The target is a bacterial protein of the aldo/keto reductase family, possibly a single domain of it. Its binding site combines a helix bearing hydrophobic and acidic side chains, the edge of a β-strand, and a neighbouring hydrophobic patch.

Target sequence: MKKRKIGAARLEVSAVGYGCMGLSHGYGEAPDKNEAIRLMKQVYELGCNFFDTAEGYSAGANEELVGEGIAPFRQEIILATKFVIHPDEEVSTIPQLMKAVETHLDASLKRLNTDYIDLYYQLLLSDETF

The starting design, a 69-residue minibinder: MSAWQRLLAELPPEARDRLRRALRRRQGGRRGYLVIPVPSEGGEPRVREAVSTSGDDDEAEAFARAVLQ

Backbone model:
Amino acid sequence: MKKRKIGAARLEVSAVGYGCMGLSHGYGEAPDKNEAIRLMKQVYELGCNFFDTAEGYSAGANEELVGEGIAPFRQEIILATKFVIHPDEEVSTIPQLMKAVETHLDASLKRLNTDYIDLYYQLLLSDETF
Amino acid sequence: MSAWQRLLAELPPEARDRLRRALRRRQGGRRGYLVIPVPSEGGEPRVREAVSTSGDDDEAEAFARAVLQ
Repeated sequence: MKKRKIGAARLEVSAVGYGCMGLSHGYGEAPDKNEAIRLMKQVYELGCNFFDTAEGYSAGANEELVGEGIAPFRQEIILATKFVIHPDEEVSTIPQLMKAVETHLDASLKRLNTDYIDLYYQLLLSDETF
Repeated sequence: MSAWQRLLAELPPEARDRLRRALRRRQGGRRGYLVIPVPSEGGEPRVREAVSTSGDDDEAEAFARAVLQ
């Protein structure tokens, strides 16, 4: 799998990232936990070094599953996750926003069982104004 | 966009610096990037703001562009 260097730190990112949403989704073809862990290991062994999850996938269960699956190679990969602030959270000022982002990050770090996340971004909501 | 998304997208520079430092502290100084993608006129999302927890915003922008393609 081809990898690209990014920035002065020479960060290497595989050309194709692995999206983790389907590992925990409730469709009838979703793998069980052991299969999901084996799949993440296989994807890593094939040369993928970029894993992408989100705090909203399966109400946090996806991050917990990904954290378990990547633990043996956490330091060898780039981990991305996403946050969404719930509408009933009171976020109308910059201090409230900063607190909310920090709180969501802390929760994701705990679920992923890691002390760092390489890429952290808001989940795109393509039709939020429909 | 929701109210919090608009607020995040339009952070003043000093507030972005404060957020960057706070996230960096929570990750022990490890490299990380906060990315704020926004819709564009053509329906294609584009990076509006990228905030590096390592303090290198150019690196953060390059990383975000590579990921969001």

None of these binders has been made or tested, so every structure and outcome is a computed prediction. Each mutant is built from, and compared with, the best design so far, called the parent sequence.

We begin with Val35→Trp in the binder's first strand, where valine rests against target Leu119 and Tyr121 and pairs its backbone with Tyr120. With this replacement, the target is predicted to find the binder an essentially unchanged partner. Tryptophan keeps the packing but loses the backbone hydrogen bond, so its bulk seems to offer no net benefit. Valine stays.

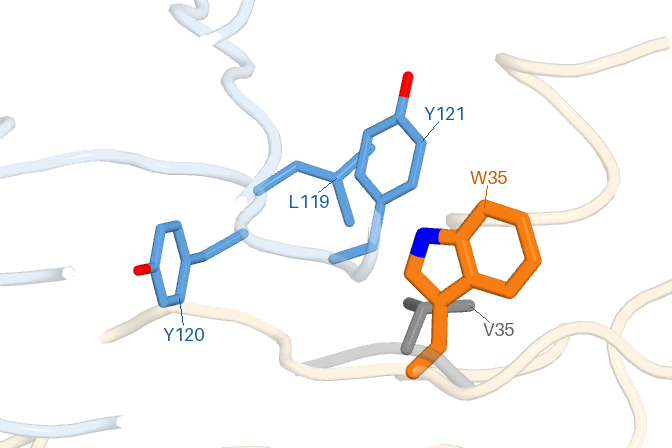
Val35→Trp beside target Leu119, Tyr120 and Tyr121, with the old side chain gray, the new one orange and target residues blue. Dashes in these pictures mark polar contacts in a single prediction; the description keeps to bonds found in a majority of the models.

Next door, Ile36→Pro changes a strand residue that only grazes target Gln122. The computed call is worse, and the mutant is dropped. It has no reliable pose, but proline lacks an amide hydrogen and restricts the backbone, which may distort the strand.

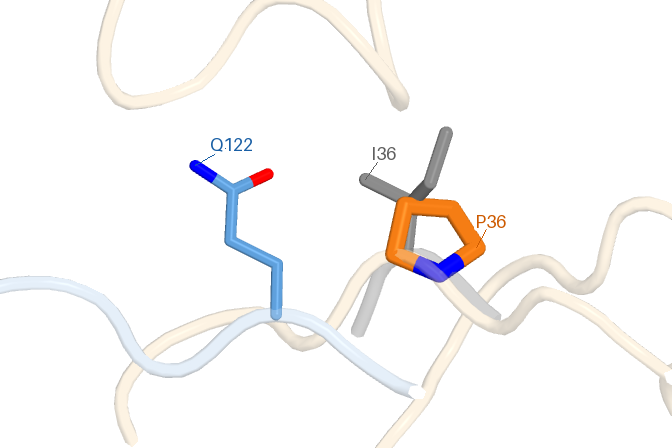
Ile36→Pro near target Gln122.

In the binder's second helix, Leu23→Met alters a side chain lying against target Leu105. Engineered into the parent sequence, it roughly preserves predicted binding. The pose is uncertain, so we can only suppose that one sizeable hydrophobic residue substitutes for another. Leucine is retained.

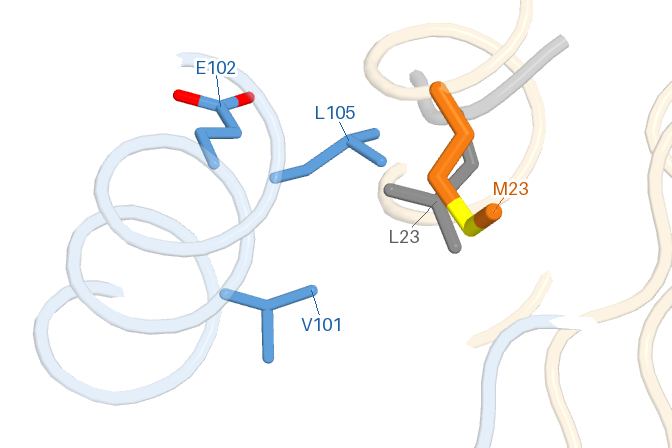
Leu23→Met with target Val101, Glu102 and Leu105.

Leu34→Lys changes a first-strand residue nestled against target Phe83 and Tyr120. It leaves the binder's modelled hold looser than that of the parent sequence. No dependable pose emerges, though burying a charge against these rings is probably costly. The mutant is set aside.

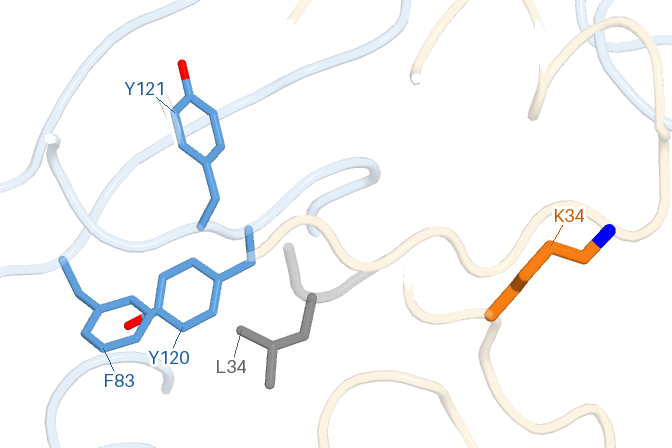
Leu34→Lys overlaid on the parent's pose, with target Phe83, Tyr120 and Tyr121.

Now consider Leu7→Val + Gly32→Glu + Ala66→Gly. The first-helix leucine touches target Thr93, Ile94 and Leu97, the loop glycine brushes Ile117 and Asp118, and the third-helix alanine meets Ile6. This mutant is expected to bind worse and is not kept. Its placement is unresolved; reduced helix packing or an acid near target Asp118 could be responsible, but the effects cannot be separated.

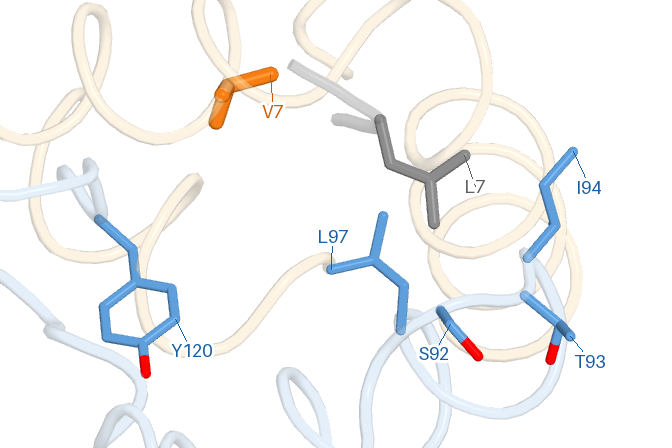
Leu7→Val overlaid on the parent's pose, near target Thr93, Ile94 and Leu97.

Leu11→Met changes a binder loop residue that contacts target Ile94. The predicted strength of binding persists. Methionine reaches target Leu97 as well as Ile94, but the extra contact apparently adds little, and the parent sequence stands.

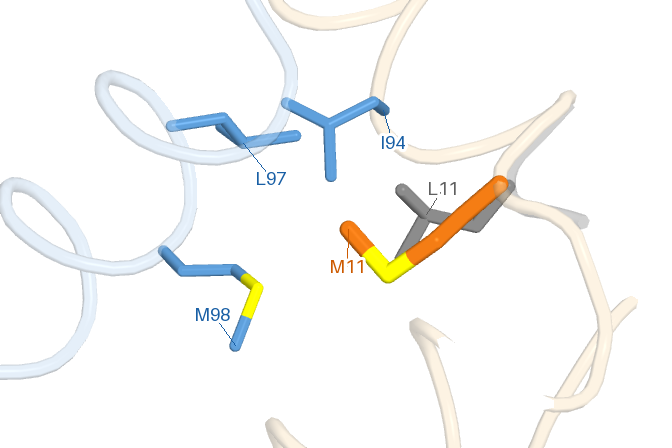
Leu11→Met with target Ile94, Leu97 and Met98.

Gly32→Leu puts a side chain in the loop just before the binder's first strand, where glycine skims target Ile117 and Asp118. With it, the target is predicted to find the binder a tighter partner. Leucine settles against target Ile117 and Tyr120, while binder Tyr33 gains contact with target Leu119. It probably fills hydrophobic space that glycine leaves empty. This mutant becomes the parent sequence.

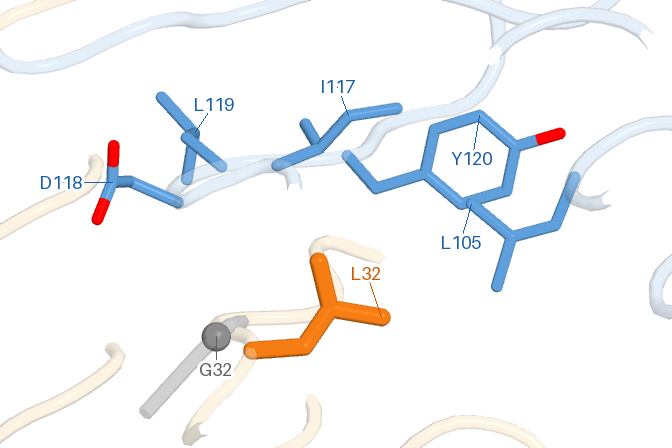
Gly32→Leu among target Leu105, Ile117, Asp118 and Tyr120.

Leu23→Ala shortens a second-helix residue that now touches target Val101, Glu102 and Leu105. The computed call is far worse, so leucine stays. There is no trustworthy pose, but since methionine is tolerated here in the earlier parent, the position seems to need hydrophobic bulk.

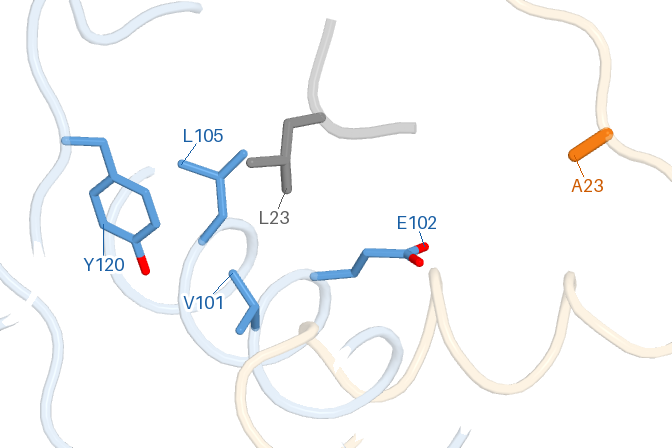
Leu23→Ala overlaid on the parent's pose, with target Val101, Glu102 and Leu105.

One turn along that helix, Arg26→Ala replaces a residue that forms salt bridges with target Glu102 and Asp106, close to the like-charged Lys99. Introduced into the parent sequence, it loosens predicted binding. Alanine makes only glancing contact with target Leu105, Asp106, Leu109 and Asp115. The salt bridges likely outweigh any repulsion from the lysine, and arginine is retained.

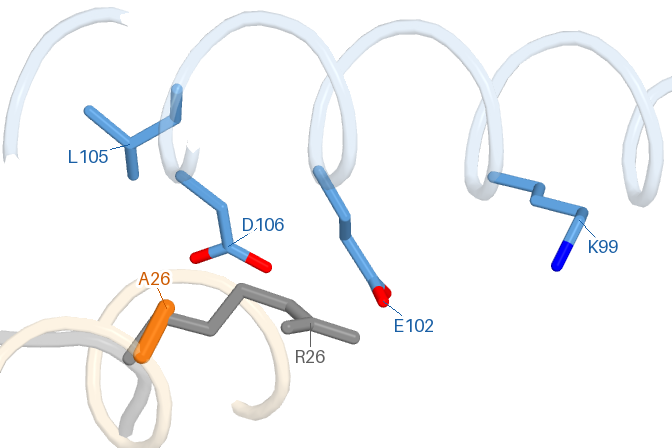
Arg26→Ala with target Lys99, Glu102, Leu105 and Asp106.

Ala22→Met + Gln27→Asn + Val38→Arg spans two parts of the binder. In the second helix, alanine touches target Glu102, while glutamine lies against Tyr116 and Ile117 and hydrogen-bonds to the latter's backbone. The first-strand valine has no steady partner. Together, the replacements leave the modelled hold tighter.

Methionine covers target Val101 and Glu102, asparagine keeps the Tyr116 contact and the hydrogen bond, and arginine finds no steady partner either. Binder Gly28 gains a backbone bond with target Asp115, and binder Ala15 meets target Ile94, although some contacts lapse, including the bond from binder Trp4 to target Ile85. Added packing and a better-seated loop may both contribute, but no single replacement can be credited. All three enter the parent sequence.

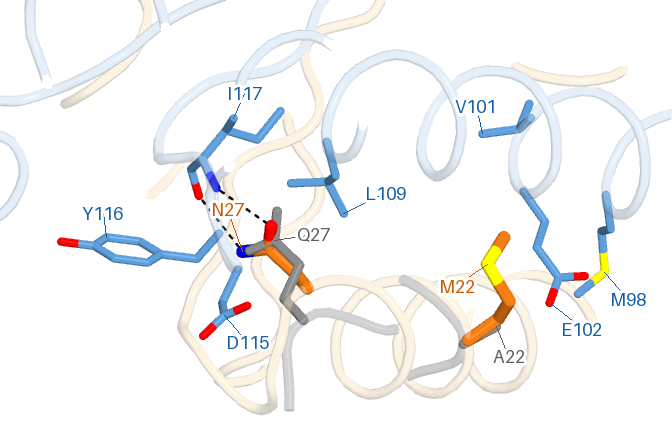
Gln27→Asn and Ala22→Met with target Val101, Glu102, Asp115, Tyr116 and Ile117.

Gln69→Leu changes the binder's C-terminal residue, which makes no lasting target contact. Computed binding strength holds about level. Leucine is equally unengaged, which probably explains the indifference, and it is not adopted.

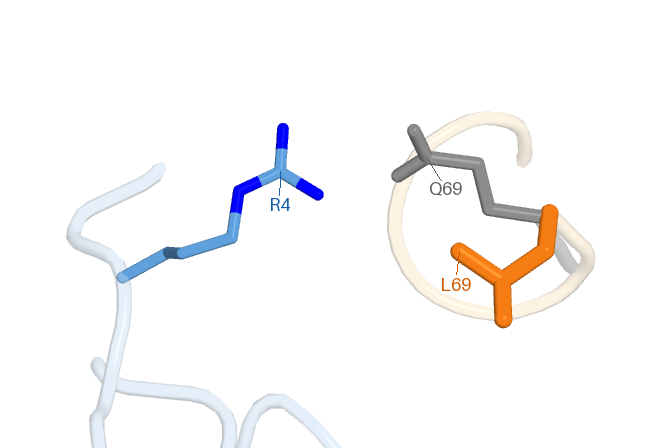
Gln69→Leu with target Arg4.

Leu32→Phe revisits the binder loop, where leucine now contacts target Leu105 and the stretch from Ile117 to Tyr120. This mutant is expected to bind far worse. Phenylalanine keeps Ile117, Asp118 and Tyr120 but loses Leu105 and Leu119. Taken with the glycine result, this suggests a space that suits a branched aliphatic group better than a broad, flat ring. Leucine remains.

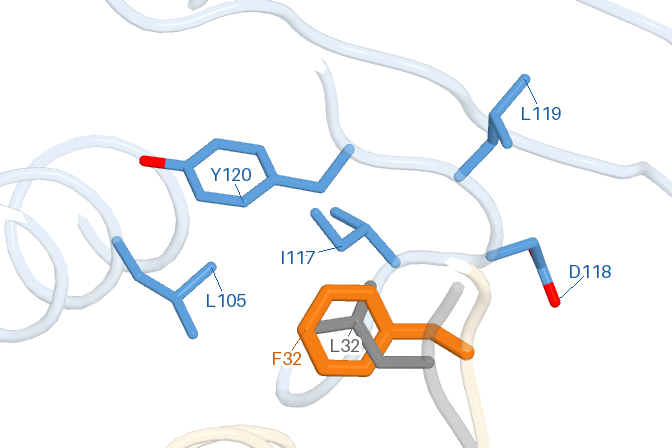
Leu32→Phe among target Leu105 and Ile117 through Tyr120.

Leu34→Asp puts an acid at the strand position facing target Phe83 and Tyr120. The target is predicted to find this binder a looser partner. The pose shifts, aspartate merely brushes target Leu119, Tyr120 and Tyr121, and binder Val35 loses its backbone bond to Tyr120. As with lysine, a charge seems a poor match for this aromatic surface, and the mutant is discarded.

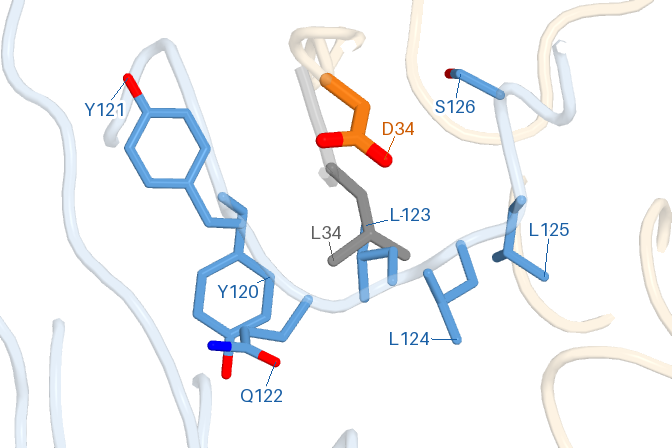
Leu34→Asp beside target Tyr120 through Ser126.

Gln5→Tyr + Arg18→Phe + Arg26→Asn alters the binder's first two helices. Gln5 hydrogen-bonds to target Gln122, Arg18 leans on target Met98, and Arg26 forms salt bridges with target Glu102 and Asp106. The computed call is far worse. In a shifted pose, tyrosine scarcely reaches Gln122, phenylalanine keeps Met98, and asparagine hydrogen-bonds to the acids. Losing the salt bridges is a plausible cause, consistent with Arg26→Ala, though the other replacements may contribute. None is kept.

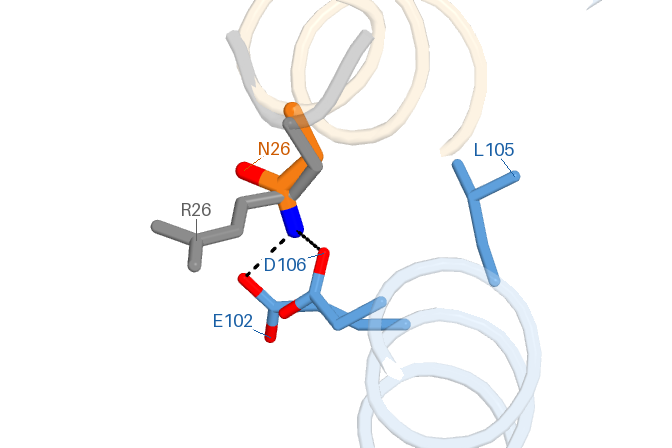
Arg26→Asn with target Glu102, Leu105 and Asp106.

At the end of the binder's second helix, Asn27→Phe replaces a residue that touches target Tyr116 and bonds to the Ile117 backbone. Built into the parent sequence, it greatly loosens predicted binding. The ring contacts target Leu105, Tyr116 and Ile117 but cannot make that hydrogen bond, and the binder's first helix loses some contacts while gaining others. Both glutamine and asparagine supply the bond, suggesting that an amide matters more here than extra packing. Asparagine stays.

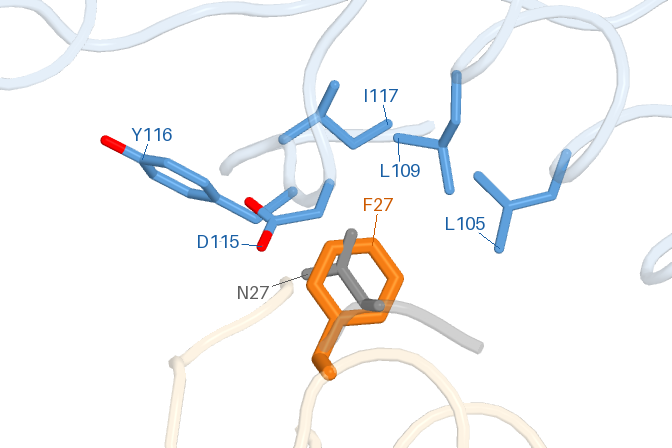
Asn27→Phe with target Leu105, Tyr116 and Ile117.

Pro37→Val changes a first-strand residue resting on target Leu124. It leaves the modelled hold far tighter. Valine lies against target Tyr121 and Leu123 and forms backbone hydrogen bonds with Gln122 and Leu124. Binder Ile36 and Arg48 now touch target Leu124, and binder Arg38 bonds to the backbone of target Leu125. Removing proline frees an amide hydrogen, which likely lets the strands pair further, and valine itself favors strands. This mutant becomes the parent sequence.

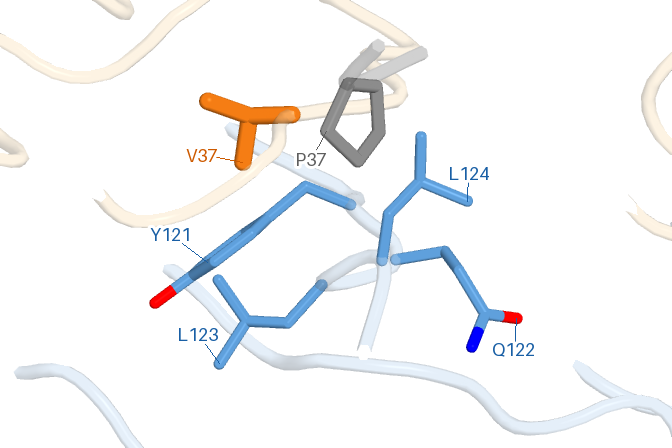
Pro37→Val alongside target Tyr121, Gln122, Leu123 and Leu124.

Leu34→Glu tries a longer acid where the binder's leucine still meets target Phe83 and Tyr120. This mutant is expected to bind far worse and is dropped. Glutamate gives up both rings and hydrogen-bonds to target Gln122, while binder Arg38 loses its bond to target Leu125. The new polar contact apparently cannot repay the lost hydrophobic packing.

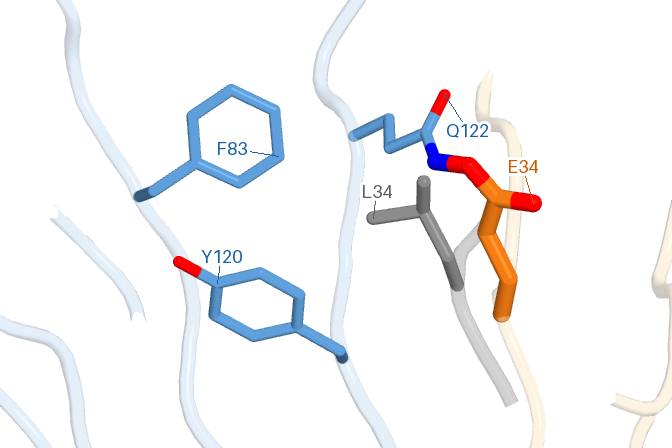
Leu34→Glu with target Phe83, Tyr120 and Gln122.

Ala15→Tyr enlarges a second-helix residue touching target Ile94. Predicted binding strength stays much the same. Tyrosine still contacts Ile94, while binder Pro12 no longer does, so one contact may simply displace another. Alanine is retained.

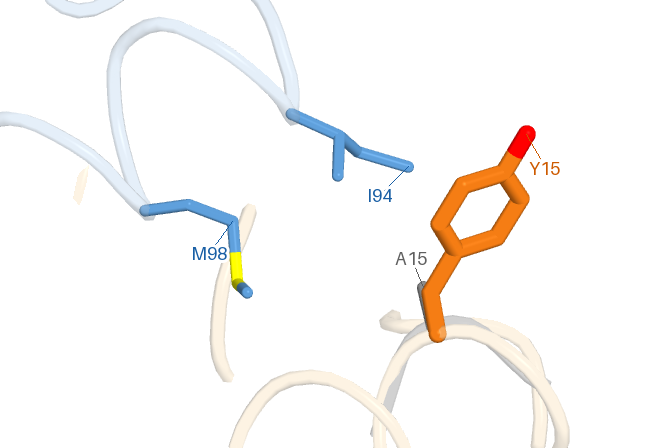
Ala15→Tyr near target Ile94 and Met98.

The best design overall carries Ala22→Met + Gln27→Asn + Gly32→Leu + Pro37→Val + Val38→Arg and is predicted to bind far better than the starting design, with a confidently modelled interface.

Final sequence: MSAWQRLLAELPPEARDRLRRMLRRRNGGRRLYLVIVRPSEGGEPRVREAVSTSGDDDEAEAFARAVLQ

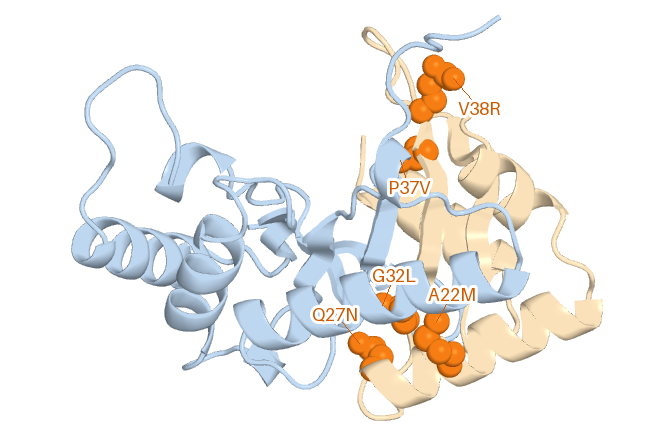
The final complex, with the target pale blue, the binder pale orange and side chains that differ from the start as orange spheres.

For this target, the predictions favor a binder strand, residues 33 to 38, whose backbone pairs along target Asp118 to Leu124, with valine at 37. They favor leucine at binder position 32, against target Leu105, Ile117 and Tyr120, and at 34, against Phe83 and Tyr120. In the binder's second helix, they prefer leucine or methionine at 23, arginine at 26 for target Glu102 and Asp106, and an amide at 27 for the target's Ile117 backbone. Binder Trp4, Leu7, Phe63 and Val67 provide hydrophobic packing on the flanks, though none is probed alone.

Replacements tried at binder positions 11, 15, 35 and 69 bring no predicted gain. The choices to avoid, according to the predictions, are proline at 36 or 37, a charge of either sign at 34, phenylalanine at 27 or 32, and trimming 23 or 26 to alanine.